# Fitting a minibinder to a cupin domain

A site that mixes exposed hydrophobic groups with charged and polar ones poses a chemical problem: a binder must cover the former without stranding the latter away from water. The target here was a sugar 3,4-ketoisomerase QdtA cupin domain-containing protein from the Parcubacteria group, and the binder was a 70-residue helical miniprotein. All structures and binding changes were computed by a model, and none was measured.

Target sequence: MITGVLKLVNEDTRRTINEFNSTEGDFSVQQLDIKVSELPLGRHAHALKTETWVIEKGEGSALVAKVDKNGKLVEKPRKIDLLDGSILHLSQFEGHTLYFIPGSQAIHFSSKPFDYKKPDFVPCPELVKENFPELFE

Starting binder: NNEEKLEDVEEEFKLKVELLKALKSGDEEKMYEVASKLAELLGIGQKVNKDDEDEFEDFIRKIFKAVFSV

Computed backbone of the complex, before any changes:
């Protein structure tokens, strides 16, 4: 059994992050309050961890595509609508870029604790809405 | 305006990639330089004595959380 409390670890122009890391349990949890959506979240994939997003309240979009180990798209991306109660599970090498309406609230679960010294990020330069305007009408 | 927003989106991504490269190469001076630019872009406080090892580590960790945690 593992217990803890979410603690504020980041506040920037896009959102706040309250986080709990468990190295013992090999997981982490982040709670986000979205402020401004001018800059997207993500634009990357993960080689090792999986993630689950739960939209508590609000609205957004996820631009999702499988990528290779270098972050190059191996399929056409899809736009996934995110609404109250939406769940988005991301497997390894599923590139994702998220756009939220300000005021949205989300919970994010990761299968790994956050540790910047053990990077697990595969940047996805192509995965931005400006490259797929047809998906965003 | 839309051109400034697009420039900020591409700059944030470029700096994010540069930050990863600096970490992998162990280039702490480059890490500080790039993290400082990200802090300015993202509105994160950045009064850090880079010669103080604890302040440097805390600042770098904060910036990585901002751009990579979620």
């Amino acid at each position: 059994m593992i217990t803890g409390v979410l603690k504020l670890v980041n506040e920037d122009t896009r959102r706040t992050i309250n986080e709990f890391n468990s190295t013992e349990g090999d997981f982490s949890v982040q709670q986000l309050d979205i402020k401004v959506s001018e800059l997207p979240l993500g634009r990357h994939a993960h080689a090792l961890k999986t993630e689950t997003w739960v939209i508590e309240k609000g609205e957004g979009s996820a631009l999702v595509a499988k990528v290779d180990k270098n972050g190059k798209l191996v399929e056409k991306p899809r736009k996934i609508d995110l609404l109250d109660g939406s769940i988005l599970h991301l497997s390894q090498f599923e590139g994702h870029t998220l756009y939220f309406i300000p005021g949205s609230q989300a919970i994010h679960f990761s299968s790994k604790p956050f540790d910047y010294k053990k990077p697990d990020f595969v940047p996805c330069p192509e995965l931005v809405k400006e490259n797929f305007p047809e998906l965003f009408e | 305006n839309n051109e400034e927003k697009l420039e900020d989106v591409e700059e944030e991504f470029k700096l994010k990639v540069e930050l990863l490269k600096a970490l992998k190469s162990g280039d702490e001076e480059k890490m500080y330089e790039v993290a400082s630019k990200l802090a300015e872009l993202l509105g994160i406080g950045q009064k850090v004595n880079k010669d103080d090892e604890d302040e440097f580590e805390d600042f770098i960790r904060k910036i990585f959380k901002a751009v990579f945690s979620v």

Each step mutated the running best, initially the starting binder, and was compared with it. Mutations always refer to the binder, and target residues are marked as such.

## Helices 1 and 3

Step 1 was V9L/E12K/V17I, in helix 1, and the variant's engagement with the target likely faded sharply. E12 had formed a salt bridge with target R14, whereas K12 only grazed target T13. L9 kept target P40 but lost L39, and I17 still met target P123. Placing a positive charge near an arginine was a plausible cause, though the mutations were not separated.

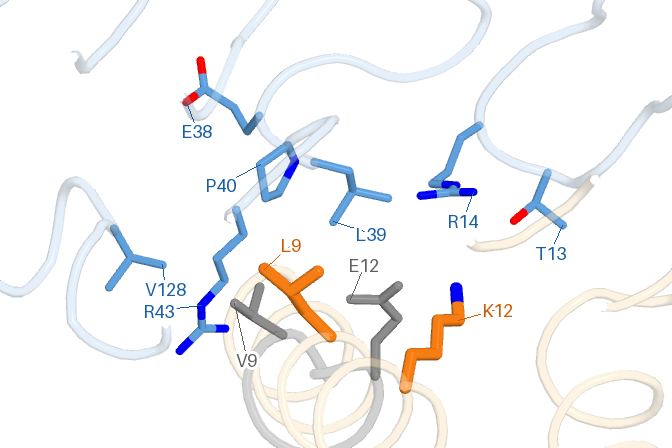
V9L and E12K near target R14, L39 and P40, with old side chains gray, new ones orange and target residues blue. Each close-up shows one of several predicted models, with close polar atoms joined by dashes; the discussion ignores those that don't recur across predictions.

Step 2 tried E57D in helix 3. The predicted bottom line was unaffected binding, so the starting binder stayed. The shorter acid kept the hydrogen bond and packing with target Y116 and the salt bridge to target K117, suggesting that either length could reach.

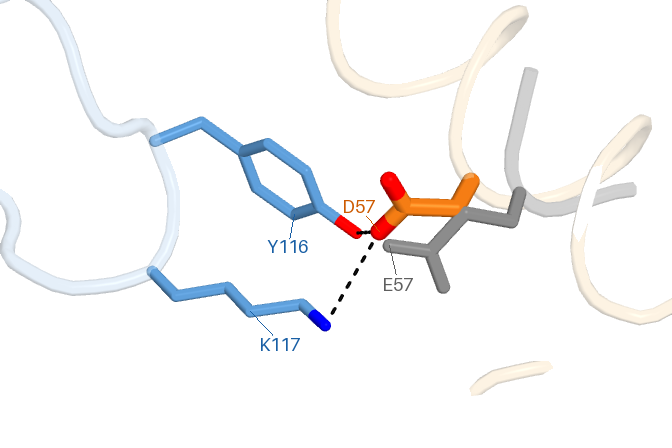
E57D beside target Y116 and K117.

Step 3, K65W in helix 3, brought no predicted change in binding and was not kept. Lysine had lain against target V9 and F114 and paired with target E19. Tryptophan kept that packing, added target Y116 and hydrogen-bonded to E19, but binder E57 lost its salt bridge. Gains and losses may have cancelled.

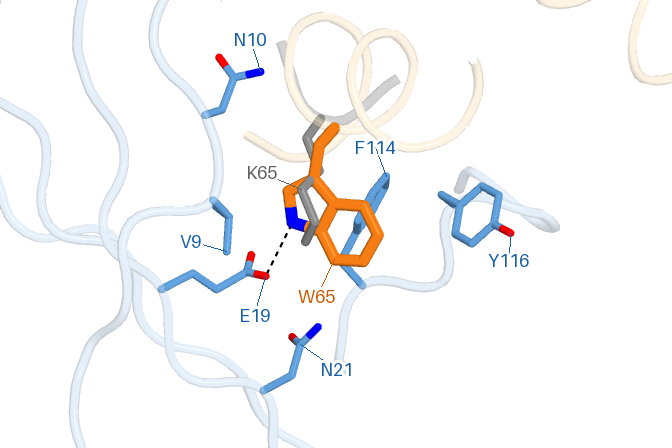
K65W among target V9, E19, F114 and Y116.

## The C-terminal pocket and the surrounding surface

Step 4 made V70Q at the binder's C-terminus, and binding to the target probably improved. Valine had packed against target Q30, L32, W53 and H108. Glutamine retained W53 and H108 and hydrogen-bonded to target R15 and Q30, while its backbone bonded to target H44, H46 and H96. Binder S69 also gained hydrogen bonds, to target Q30 and K49. An amide apparently satisfied polar groups that valine could only cover. This became the running best.

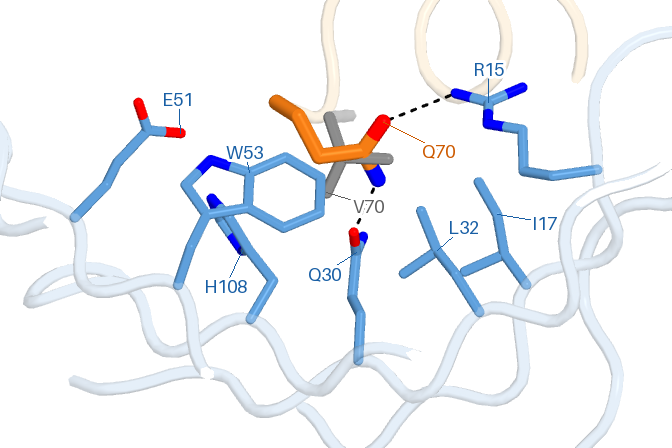
V70Q among target R15, Q30, W53 and H108.

Step 5 introduced F13L/I44M/E57H, and the binder's predicted hold loosened. In helix 1, F13 had spanned target R43, P123, C124 and P125, but leucine reached only R43 and P125. H57 gave up the salt bridge to target K117, while M44, in a loop, still touched target D12. Either the smaller hydrophobe or the missing acid could have been responsible.

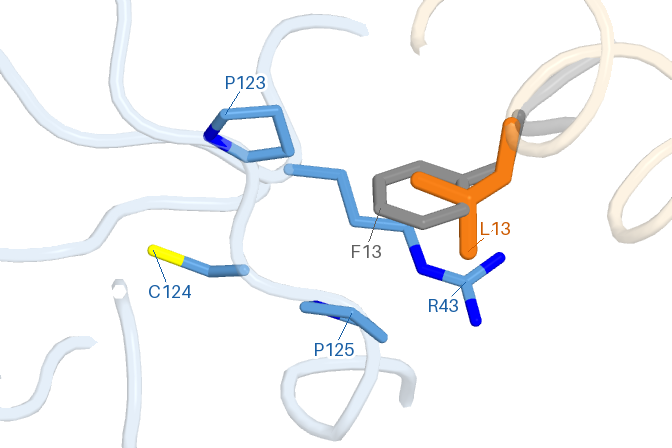
F13L against target R43, P123, C124 and P125.

As far as predicted binding went, step 6, E12Q/K65W/A66Q, was strongly detrimental. Q12 lost the salt bridge to target R14, and W65 lost the one to target E19. In helix 3, Q66 kept alanine's backbone bonds to target R14 and R15 and added hydrogen bonds to target N10 and E11, yet binder Q70 lost its bond to R15. Since K65W had been tolerated earlier, suspicion fell on the neutralized acid or on crowding at 66.

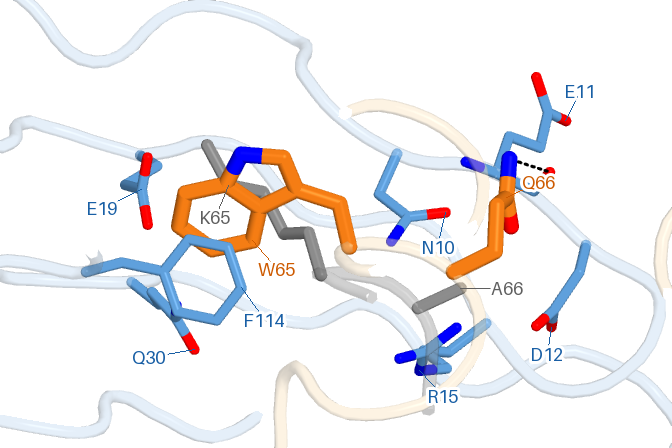
K65W and A66Q near target N10, E11, E19 and F114.

Step 7 tested E10D in helix 1, and engagement with the target likely faded. Aspartate kept the salt bridge to target R43, but binder K16 lost its hydrogen bond to target H44, and binder L20 left target P123. The shorter side chain may have shifted the helix, although similar losses also appeared in neutral variants, so the contacts did not settle the cause.

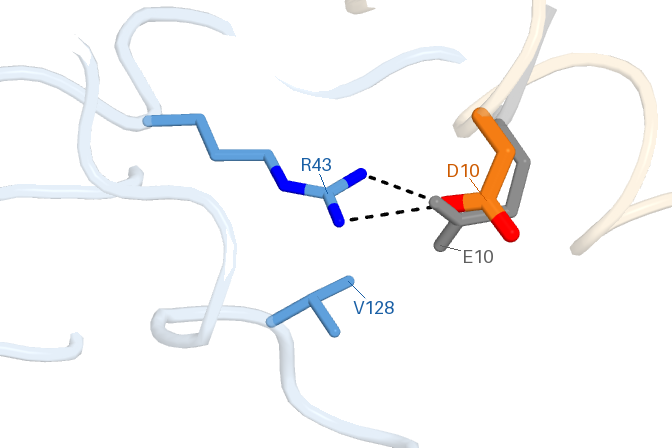
E10D beside target R43 and V128.

## Helix 3 and the tail

Step 8 combined R61Q/F64Q/S69D, and the bottom line was essentially unaffected binding in the model. Q61 lay on target Y116 as arginine had. Q64 kept target F114 but lost the phenylalanine's contacts with Y116 and F121. In the tail, D69 gained a salt bridge to target K49 while approaching the like charge of target E19. These trades may have balanced, and the V70Q design remained the running best.

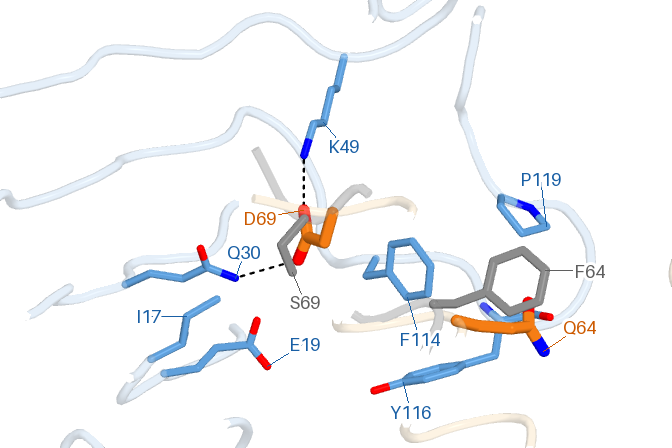
S69D and F64Q near target E19, Q30, K49, F114 and Y116.

Step 9, I60V/F68P/Q70P, gave a far worse predicted binder. V60 still touched target Y116, but P68 left target F121 for R14 and L39, and P70 made only glancing contacts in place of glutamine's hydrogen bonds. Binder L42, in helix 2, also lost its backbone bonds to target T13. Proline restricts the backbone and lacks an amide hydrogen, so the substitutions probably pulled the tail out of place.

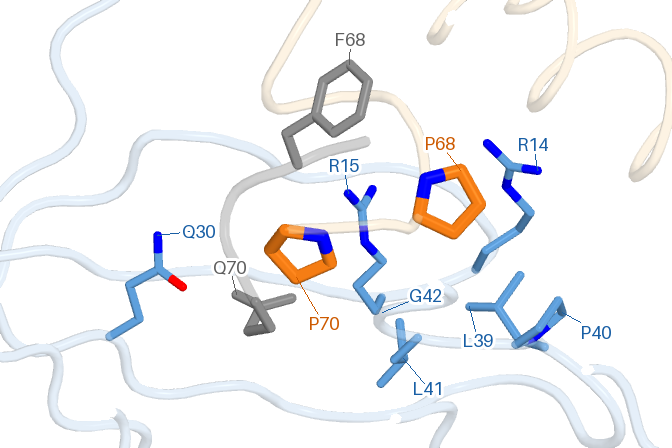
Q70P and F68P near target R14, Q30, L39 and G42.

For step 10, K65L, binding probably persisted unchanged, and lysine was retained. Leucine gave up the salt bridge to target E19 but kept target V9 and F114 and added I17. Together with the tryptophan result, this suggested that nonpolar packing could stand in for the charge.

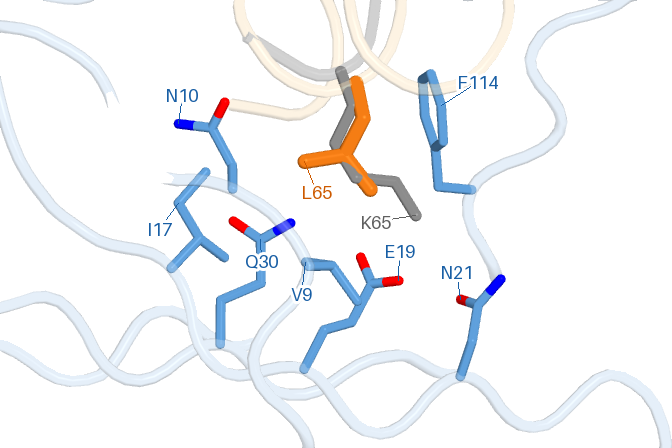
K65L among target V9, I17, E19 and F114.

With Q70N in step 11, the predicted hold was about the same, so glutamine stayed. Asparagine still hydrogen-bonded to target R15 and Q30 and packed on target W53 and H108, though of the backbone bonds only that to target H44 survived. The amide seemed to matter more than its exact reach.

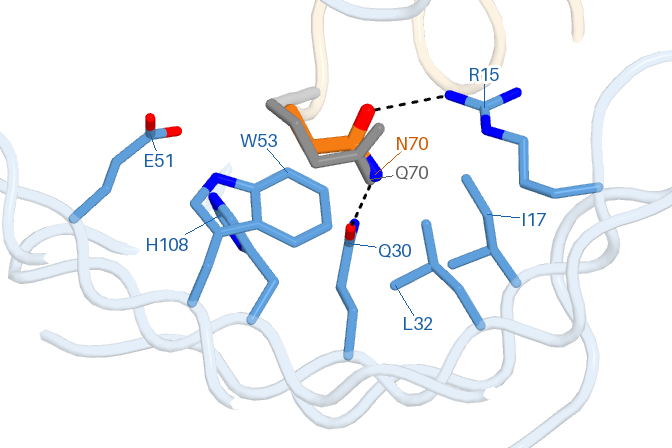
Q70N among target R15, Q30, W53 and H108.

In step 12, L6K/R61Q/F68W was predicted to benefit binding, and it became the running best. F68 had rested on target F121, and the larger indole extended to target H44 and P123 as well. Q61 added packing on target F114 and a hydrogen bond to the backbone of target Y116. In helix 1, K6 barely reached target E130, which leucine had packed against. Broader aromatic coverage and the new hydrogen bond were both plausible contributors, but neither was isolated.

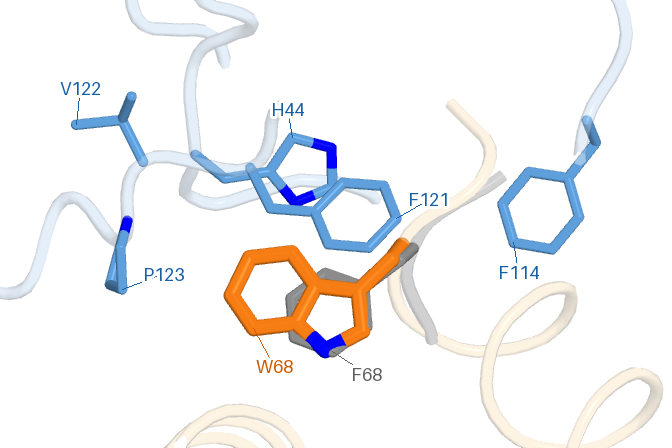
F68W beside target H44, F121 and P123.

Step 13 made K65L/W68F/S69D, and engagement likely weakened. F68 lost target H44 and P123, lying instead on F114, P119 and F121. L65 lost target E19. D69 paired with target K49 but sat near the target acids E19 and E51. K65L and S69D had each appeared in neutral variants, which pointed tentatively to the smaller ring.

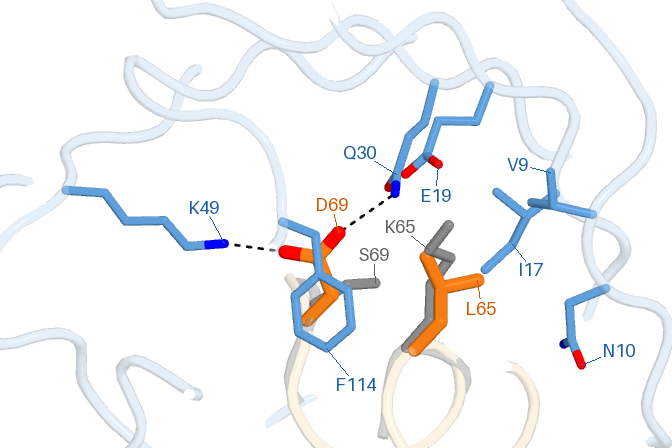
S69D and K65L near target V9, E19, K49 and F114.

For step 14, K5P/W68F/S69D, the predicted bottom line was poorer binding. Proline in helix 1 removed the salt bridge from K5 to target E38 and made no lasting contact. F68 and D69 behaved as in step 13. The repeat strengthened the case against that pair, without separating lost ring area from charge repulsion.

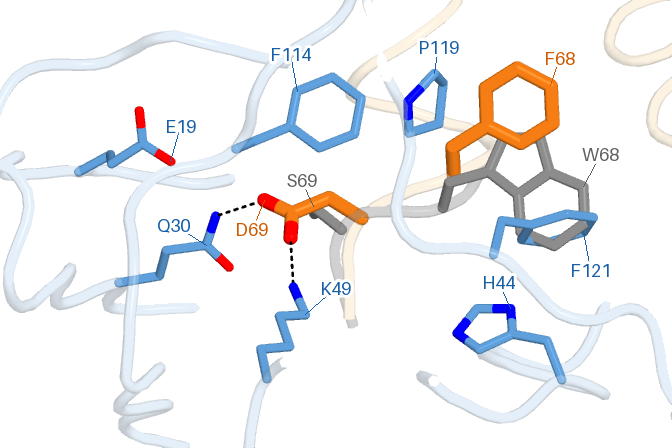
S69D and W68F near target E19, H44, K49 and F121.

## Along helix 1

Step 15, K6L/L23H/F64Q, yielded a worse predicted binder. L6 restored packing on target E130. L23 had covered target Y116 and P119, whereas histidine bonded to the Y116 backbone and packed on K117 and P119. Q64 lost target F121, and binder E57 lost its salt bridge. Polar groups may have suited this hydrophobic patch poorly, though F64Q had been tolerated in step 8.

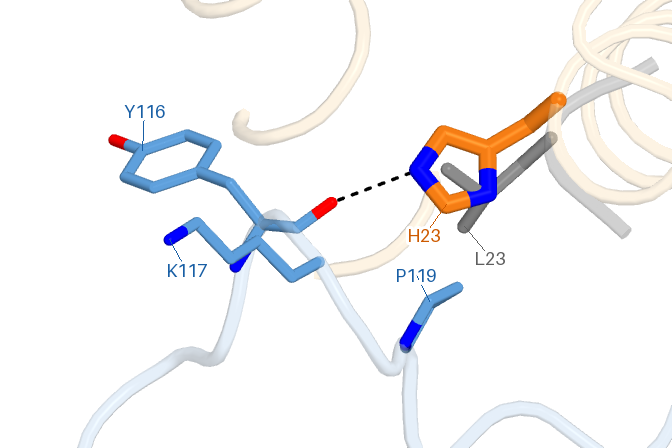
L23H beside target Y116, K117 and P119.

For L20F in step 16, binding probably remained as it was, and leucine was kept. Phenylalanine preserved the contacts with target F121 and P123 and added P119. Leucine apparently covered enough of this surface already.

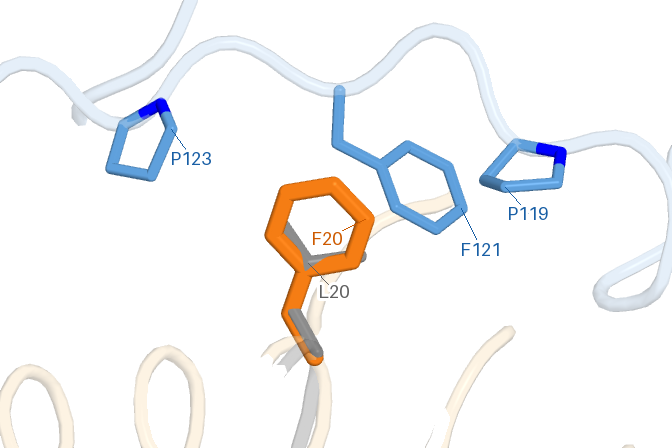
L20F against target P119, F121 and P123.

With V9W/E57L/A66Y in step 17, the predicted hold loosened. W9 spread beyond target L39 and P40 to R14, V36 and E38, but binder F13 lost target P123 and C124. L57 dropped the salt bridge to target K117. Y66 gained hydrogen bonds to target N10 and D12 but lost the backbone bond to target R14. The added bulk may have displaced contacts that were worth more.

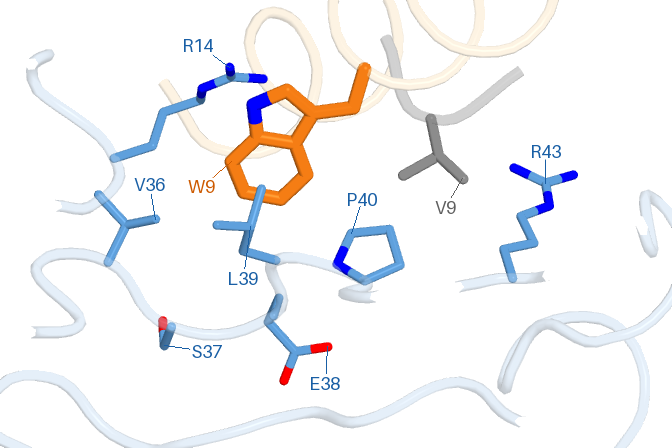
V9W near target R14, V36, E38, L39 and P40.

## What the target wants

The overall best was the step 12 design, carrying L6K/R61Q/F68W/V70Q. It was predicted to bind far better than the starting binder, with a confidently modelled interface.

Final binder: NNEEKKEDVEEEFKLKVELLKALKSGDEEKMYEVASKLAELLGIGQKVNKDDEDEFEDFIQKIFKAVWSQ

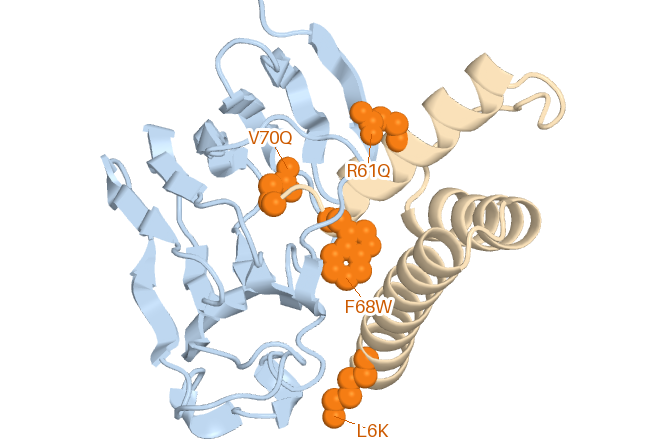
The final complex, with the target pale blue, the binder pale orange and side chains that differ from the start as orange spheres.

The predictions favored an amide at binder position 70, glutamine or asparagine, bonding to target R15 and Q30 while resting on W53 and H108. This was the only gain traced to a single mutation. They also favored W68 together with Q61, within a hydrophobic face where binder F13, L20, L23, F64 and W68 covered the target stretch from F114 to P125.

Around that face, the favored designs kept binder acids E10, E12 and E57 opposite target R43, R14 and K117. Aspartate served at 57 but not at 10. Position 65 accepted lysine, leucine or tryptophan, and position 20 accepted leucine or phenylalanine.

The predictions disfavored variants that removed the acid at 12 or 57, enlarged V9 or A66, shrank F13, made L23 polar, paired F68 with D69, or introduced proline into helix 1 or near the C-terminus. These warnings came from combined mutations, so each remained an inference. Extra contacts alone did not ensure better predicted binding.